The target is the aspartate/homoserine dehydrogenase NAD-binding domain-containing protein from Gammaproteobacteria, and the binder is a minibinder of 86 residues.

Target sequence: MADDTVNGDIRVALVGLGEIGELFAEMLLEQTQVKNAPVKIVAVADRHLDSPIALGFAQNNIPVFEDALDLVDLGDKVDIIFNLTENPSVDVSMNLRLMKNKNRHTVIVPVMVAKLLQVFFAD

Starting binder sequence: DDDDDIKEFAKARFEAAVRVNKILLSLAASKSKNPKLVKAFRDFDDDDFDFDFDDDDDDFEYEYLLSLYEFWQFLEQQYKKVAKLQ

Co-folded model of the target and the binder:
Amino acid sequence: MADDTVNGDIRVALVGLGEIGELFAEMLLEQTQVKNAPVKIVAVADRHLDSPIALGFAQNNIPVFEDALDLVDLGDKVDIIFNLTENPSVDVSMNLRLMKNKNRHTVIVPVMVAKLLQVFFAD
Amino acid sequence: DDDDDIKEFAKARFEAAVRVNKILLSLAASKSKNPKLVKAFRDFDDDDFDFDFDDDDDDFEYEYLLSLYEFWQFLEQQYKKVAKLQ
């Protein structure tokens, strides 16, 4: 049985596992390997479920959703969703679903902010 | 009053976004070995954003989405300013 003790208090989800998403995921996975890591990847979404990175997440028991809205419907189980697609309509649809669900907790971080954060984390 | 309900929801979403940004800044600061960046992340100016709704408009979803977009655009510019300190 994998270690069920999680030291991270921040539950993160990633939407889009293309070039940007792959690099961002690798950065976060490195952060989760340190003792008392504050971040845990709890779900991902990508339209290509059979890609090597999507299969890697599934093999590690992280749910992989084809439709990002199904990820949003996880509700308060997710603190931060990083939109790592370069498609603004994905931000729009997810934020509307949060409104429909009356979710006051989960926050979607747009790709330009995620890219800038990645620069700081890599340093 | 439905207008009041959506205003309160939008305010809650804005406050959640500010809270999440503070978490992101803390993570970035904890990772950085550059004292100038650590100070810049702690001093991040996120309180100049003017959050404004038109409460006579029946496009409340549009106003909410636009306000979130404008907030994140404002934060993006602040992150760009910090990136120049490298």

Every structure and every outcome described here is computed by a model that scores how well the two chains fit together; none has been measured.

The first round makes two changes, A16P and W72I. A16, in the binder's first helix, lies lightly against R104, H105 and V107 of the target; W72, in the third helix, packs against V109, P110 and V113. The double variant is predicted to bind far worse than the starting design, which remains the current lead. The model no longer places either new side chain with confidence. Proline commonly disrupts a helix, which may be part of the trouble, but isoleucine also removes a large aromatic ring, and the round cannot separate the two.

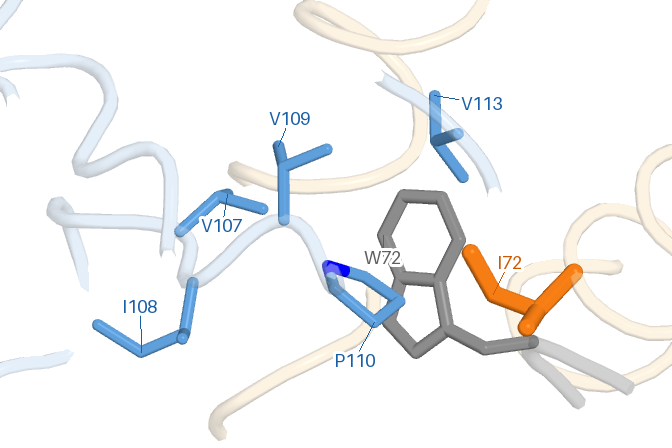
Close-up of W72I, with the old side chain in gray, the new one in orange and target residues V107, I108, V109, P110 and V113 in blue. These views use one predicted model apiece and draw its polar contacts as dashes; the discussion ignores those that don't recur across predictions.

The next round pairs I6W with A12G, both in the first helix. I6 has no steady contact with the target, while A12 packs on the target's R104. Predicted binding is essentially unchanged, so neither change is carried forward. W6 now brushes the target's M99, and G12 keeps only a light touch on R104. Glycine has no side chain to offer, so a small loss there may offset a small gain at position 6.

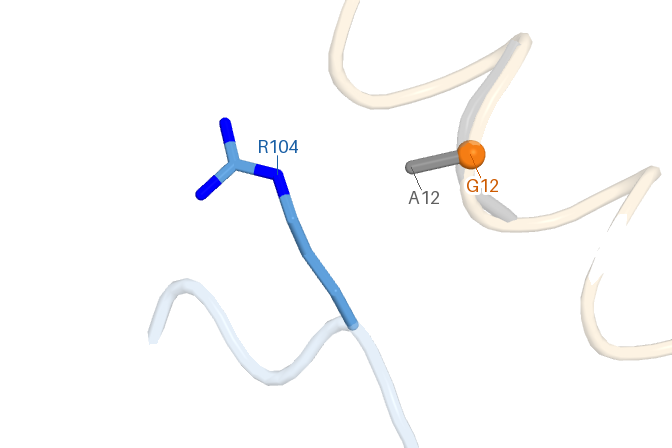
Close-up of A12G beside target residue R104.

R13Q and F41I come together in the following round. In the first helix, R13 hydrogen-bonds through its side chain to the backbone of the target's T106; in the second, F41 packs on F120. The pair ranks higher, and both changes enter the current lead. Q13 now hydrogen-bonds to the backbone of both N103 and T106, whereas I41 only grazes F120. Elsewhere F9 gains L98, A28 gains F120 and S32 gains a hydrogen bond to D123, while L24 loses V109 and A83 loses F120. A plausible reason is that glutamine, polar but uncharged, suits this stretch of exposed backbone.

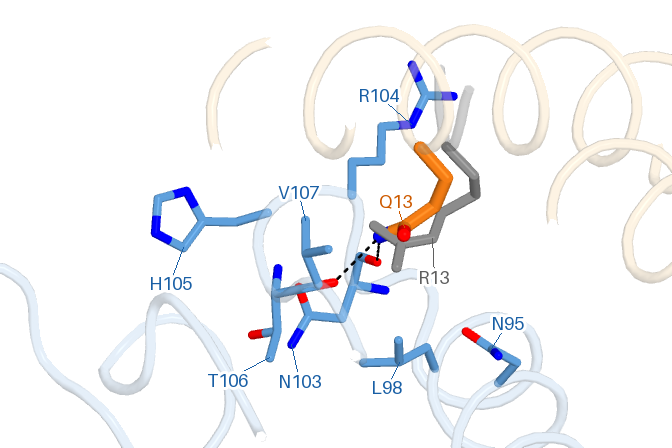
Close-up of R13Q with target residues N95, L98, N103, R104, H105, T106 and V107.

The next variant carries I6V, E61S and E76Q. In the current lead, I6 lies lightly on M99, E61 in the third helix packs on L96 and M99, and E76, further along that helix, packs on M112. This triple change is predicted to be severely damaging, and the lead stands. V6 does pack on M99, but S61 and Q76 have no steady target contact, and Y64 loses its hydrogen bond to the backbone of N95. Serine is much shorter than glutamate, which may explain the lost contact at position 61; the share of each change in the result remains open.

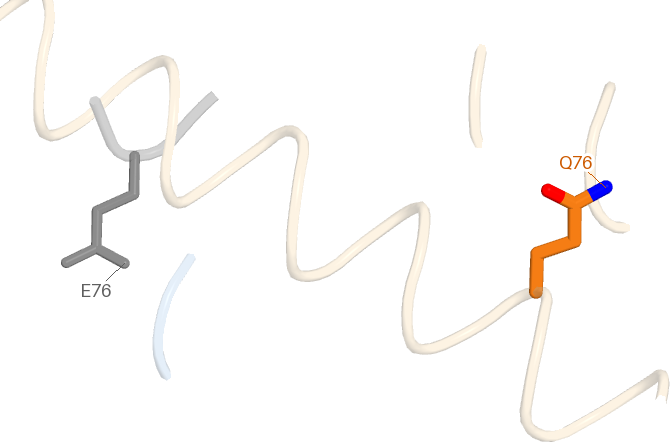
Close-up of E76Q, with the old binder laid onto the new pose and no target residue close enough to be drawn.

D5L and A28V are tried next, both in the first helix. D5 merely touches R104, and A28 packs on the target's F120 and F121. Predicted binding is stronger, and both changes are kept. L5 has no steady contact, V28 still sits on both phenylalanines, and the hydrogen bond from S32 to D123 is gone. Valine's extra greasy bulk probably suits the aromatic pair, though D5L may also contribute.

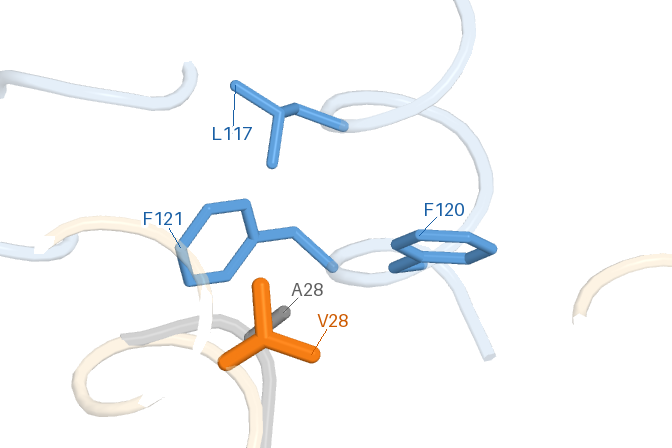
Close-up of A28V with target residues L117, F120 and F121.

Now position 28 goes back to alanine, V28A, alongside Y64A and E76I. V28 packs on F120 and F121; Y64, in the third helix, hydrogen-bonds to the backbone of N95 and packs on N95 and M99; E76 packs on M112. The variant is predicted to bind worse and is dropped. A28 still meets both phenylalanines and I76 adds V113 to M112, but A64 keeps only a faint touch on M99. Alanine cannot replace tyrosine's side-chain hydrogen bond, a likely part of the loss.

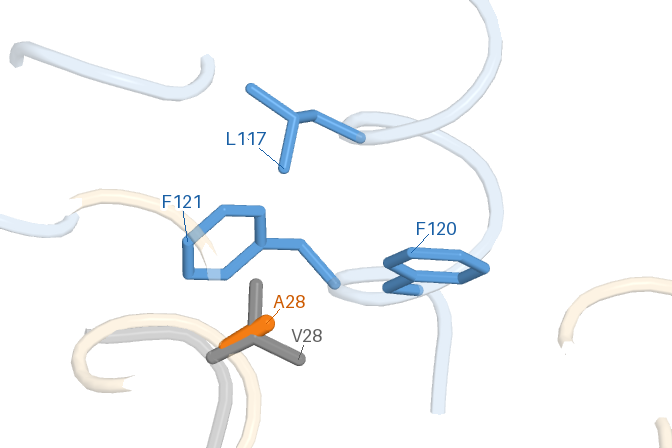
Close-up of V28A with target residues L117, F120 and F121.

The following round combines A16V, V28Y and N34K. A16 lies lightly against R104, H105 and V107, V28 packs on F120 and F121, and N34, in the loop after the first helix, just reaches D123. The combination ranks far lower, leaving the current lead in place. None of the three new side chains is placed with confidence. Tyrosine is much larger than valine and may be too big for its spot near the phenylalanines, but the other two changes could equally be to blame.

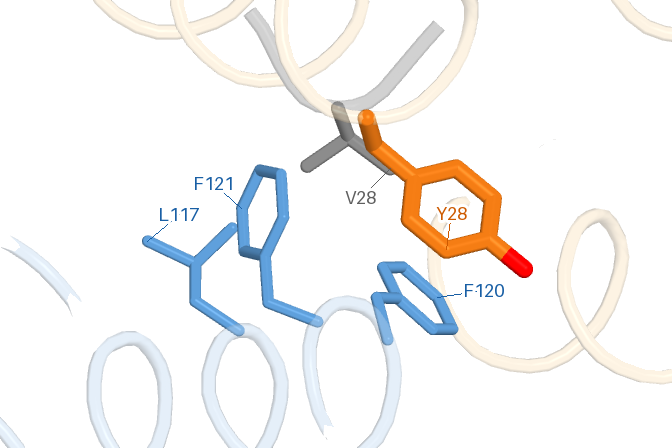
Close-up of V28Y with target residues L117, F120 and F121.

I23Q and W72F form the next pair. I23, in the first helix, packs on the target's I10, and W72 packs on V107, V109, P110 and V113. The result is predicted to be much weaker binding, so both changes are set aside. The model gives no trustworthy position for either side chain. Phenylalanine keeps an aromatic ring but is smaller than tryptophan, and may fill the space less well.

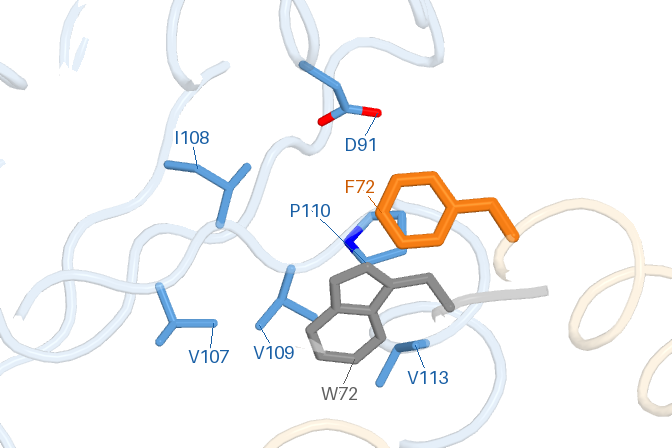
Close-up of W72F with target residues D91, V107, I108, V109, P110 and V113.

Another round brings E8D, A17R and L65I. E8, in the first helix, forms a salt bridge with the target's R104; A17 barely meets V107; L65, in the third helix, packs on V92 and L96. Together they rank lower, and the lead is unchanged. I65 keeps both of its contacts and R17 packs on V107, but D8 only skims R104. Y64 also loses its hydrogen bond to N95. Aspartate carries the same charge on a shorter side chain, so weaker pairing with R104 is a reasonable suspect.

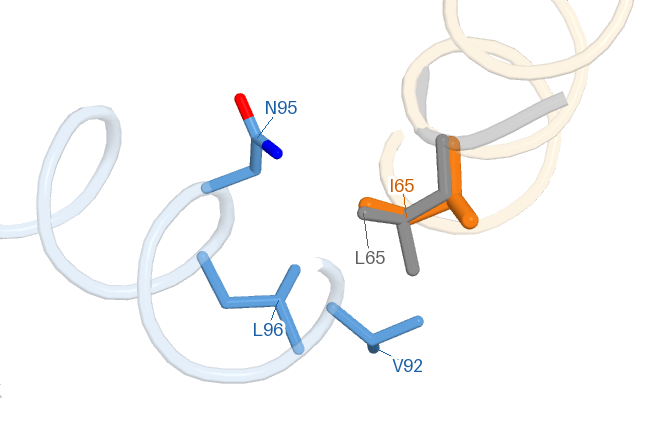
Close-up of L65I with target residues V92, N95 and L96.

Position 65 is changed again in the next variant, as L65F, together with I6V. I6 packs on M99, and L65 on V92 and L96. This pair is predicted to be strongly damaging, and neither change goes forward. V6 has no steady contact, and F65 turns up against M99 instead of its former partners. L24 loses I80, L27 loses F121 and Y64 loses its hydrogen bond to N95. Phenylalanine is bulkier than leucine and perhaps fits this position poorly.

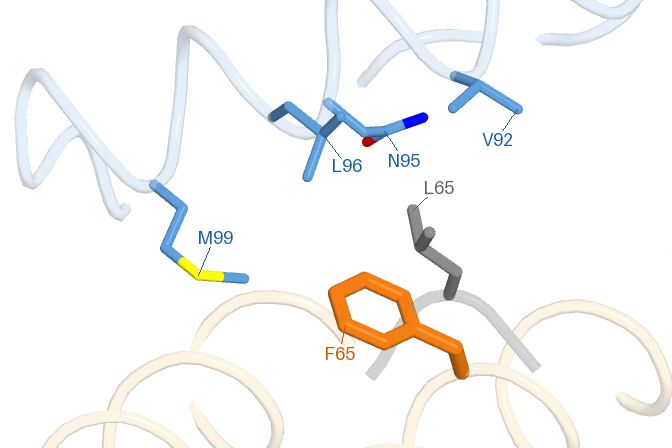
Close-up of L65F with target residues V92, N95, L96 and M99.

Y64A and W72F are then made together. Y64 hydrogen-bonds to the backbone of N95 and packs on N95 and M99; W72 packs on V107, V109, P110 and V113. Predicted binding falls sharply, and the current lead holds. Neither replacement settles into a confident position. Both changes give up aromatic surface, which may matter on this largely greasy part of the target.

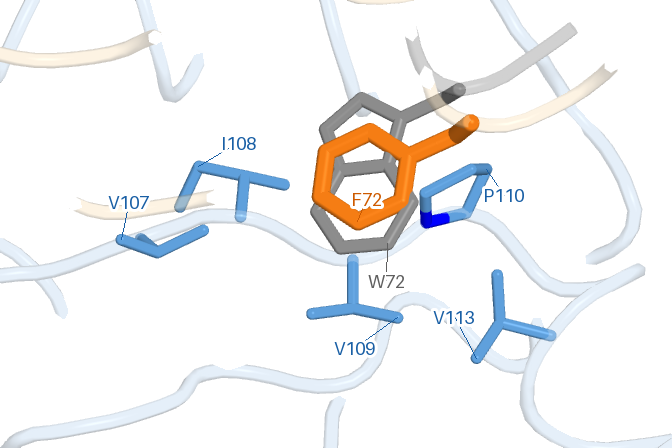
Close-up of W72F with target residues V107, I108, V109, P110 and V113.

The next round has K31R, Y69L and W72F. K31, in the first helix, packs on the target's Q31 and V34; Y69, in the third, has no steady target contact; W72 keeps the four partners just named. The trio is predicted to bind far worse and is discarded. Again no new side chain is placed reliably. W72F is common to this round and two earlier ones with the same outcome, so it is the leading suspect, though it has never been tested alone.

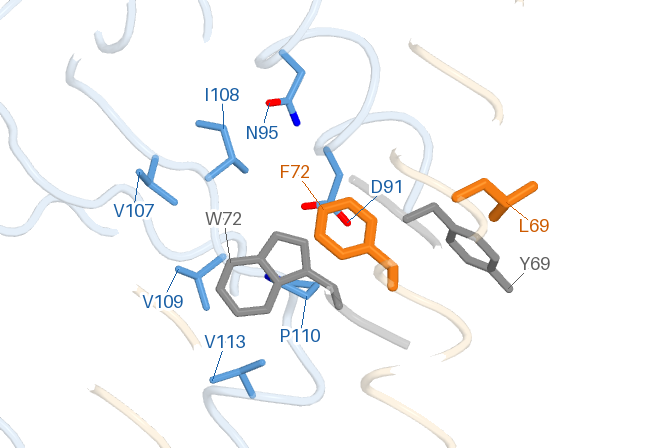
Close-up of W72F and Y69L with target residues D91, N95, V107, I108, V109, P110 and V113.

A12G returns, this time with E61D. A12 packs on R104, and E61 packs on M99. The pair ranks far below the current lead, which does not change. The model loses confidence in where both residues sit. Aspartate is shorter than glutamate and may not reach M99 as well; A12G made little difference in its earlier pairing, but that was in a different background.

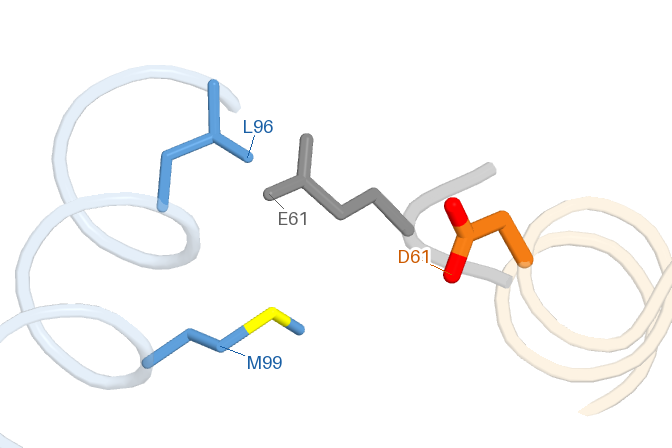
Close-up of E61D with target residues L96 and M99.

E8A and L27T follow, both in the first helix. E8 packs on R104 and forms a salt bridge with it, while L27 packs on A37 and F121. The double change is predicted to be highly damaging and goes no further. Neither new residue has a confident position. Alanine has no charge to pair with R104, a likely cost, although exchanging greasy leucine for smaller, polar threonine may hurt as well.

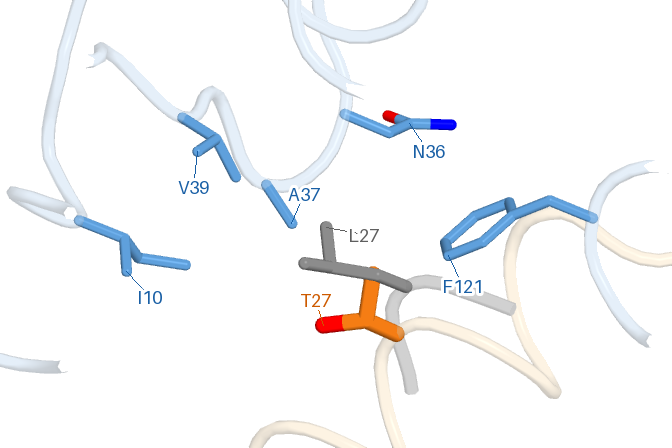
Close-up of L27T, with the variant laid onto the earlier design's pose, and target residues I10, N36, A37, V39 and F121.

The next variant holds A12G, V28A and F51I. A12 packs on R104, V28 packs on F120 and F121, and F51, in a loop, has no steady target contact. It is predicted to bind much worse, and the lead stays as it was. G12 only brushes R104, A28 keeps F120 but not F121, and I51 remains without a partner. I6 loses M99, L65 loses V92 and Y64 loses its hydrogen bond to N95, while Q13 gains R104 and Q86 gains V119. Alanine's smaller greasy surface may explain the loss of F121, but not necessarily the whole drop.

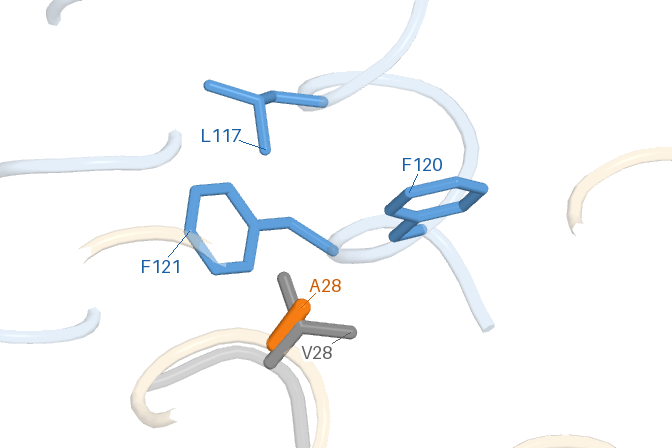
Close-up of V28A with target residues L117, F120 and F121.

I23Q reappears with K31N and F74D. I23 packs on I10, K31 packs on Q31 and V34, and F74, in the third helix, has no steady target contact. The combination is predicted to be advantageous, and all three changes join the current lead. Q23 just touches I10, N31 now packs on the target's K35, and D74 remains free of the target. L25 gains F120, while L65 loses V92. Removing a positive charge close to K35 may help, though the round does not isolate that change.

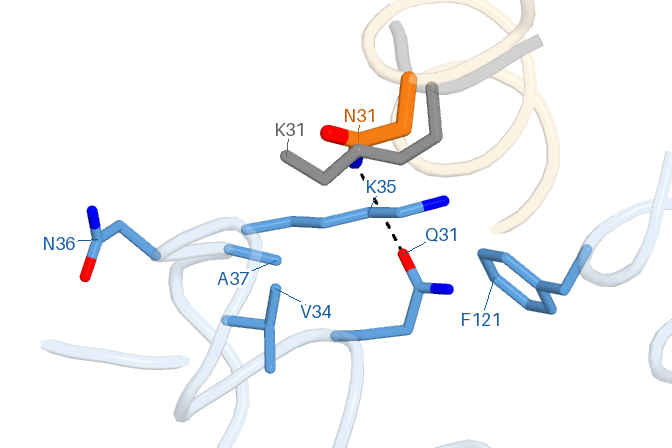
Close-up of K31N with target residues Q31, V34, K35, N36, A37 and F121.

V20F and L25V are next, in the first helix. V20 packs on I80 and V107, and L25 packs on F120. Predicted binding is far weaker, and the changes are rejected. Neither side chain is placed with confidence. Phenylalanine is considerably larger than valine and may crowd position 20, but L25V could share the blame.

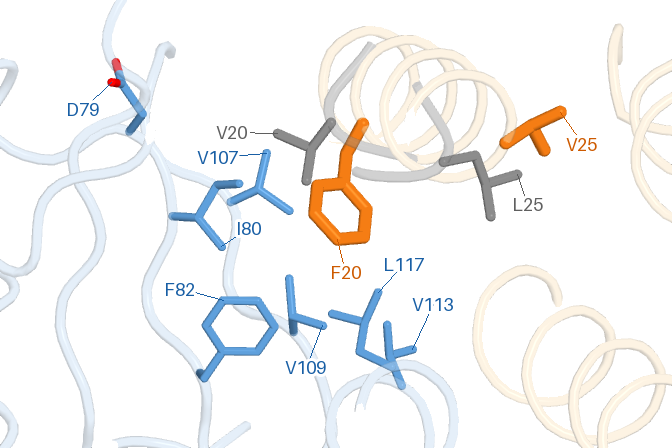
Close-up of V20F and L25V with target residues D79, I80, F82, V107, V109, V113 and L117.

The next round joins K22L, F49P and F71Y, in the first helix, a loop and the third helix. None of the three original residues has a steady target contact. The variant ranks far lower, and the lead is retained. The replacements make no steady contact either, and the only listed loss is that of L25 on F120. That hardly explains so large a drop; an effect on the binder's own fold is possible, but the contacts do not show it.

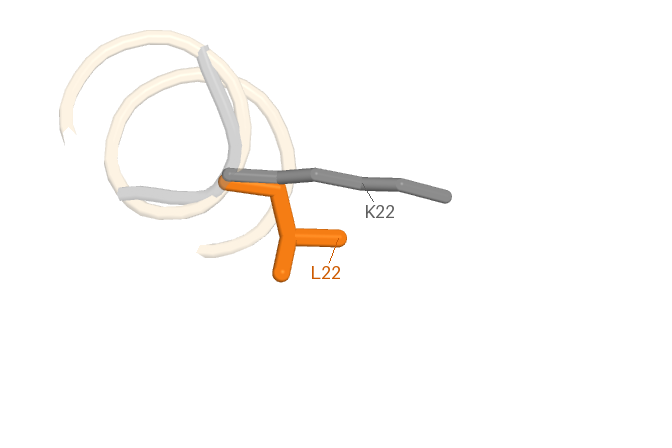
Close-up of K22L, with no target residue close enough to be drawn.

The best design overall is therefore the lead that gained I23Q, K31N and F74D, on top of R13Q, F41I, D5L and A28V. It is predicted to bind far better than the starting design.

Final binder sequence: DDDDLIKEFAKAQFEAAVRVNKQLLSLVASNSKNPKLVKAIRDFDDDDFDFDFDDDDDDFEYEYLLSLYEFWQDLEQQYKKVAKLQ

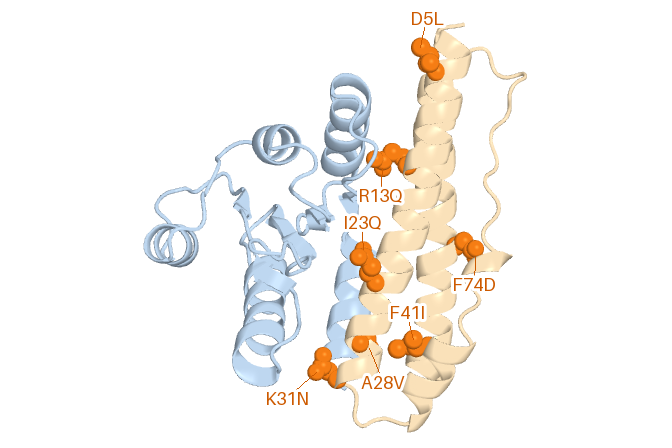
The whole final complex, with the target in pale blue, the binder in pale orange and the side chains that differ from the start shown as orange spheres.

In these predictions, the target wants a binder whose first and third helices carry most of the interface. The predictions favor a large aromatic at position 72, against V107, V109, P110 and V113: every variant with W72 replaced ranks far lower, though always with other changes present. They favor tyrosine at 64, where its side chain can hydrogen-bond to the backbone of N95, and leucine at 65.

Near R104, glutamate at position 8 looks best; the shorter and the uncharged substitutes both appear in weaker variants. Glutamine at 13 suits the nearby backbone of N103 and T106. Position 28 favors a mid-sized greasy residue beside F120 and F121, with valine doing better than alanine or tyrosine in the combinations tried. Uncharged asparagine at 31 appears in the best design, next to K35. Glutamate at 61 and greasy residues at 20, 25 and 27 also seem worth keeping.

What to avoid, by the same predictions, is trimming W72 or Y64, removing the charge at position 8, or enlarging V20. Proline or valine at 16 is also a poor bet. Residues away from the target deserve care too, since changing three of them together was predicted to be costly. Most of these lessons come from combined changes, so single changes would be the clearest way to test them.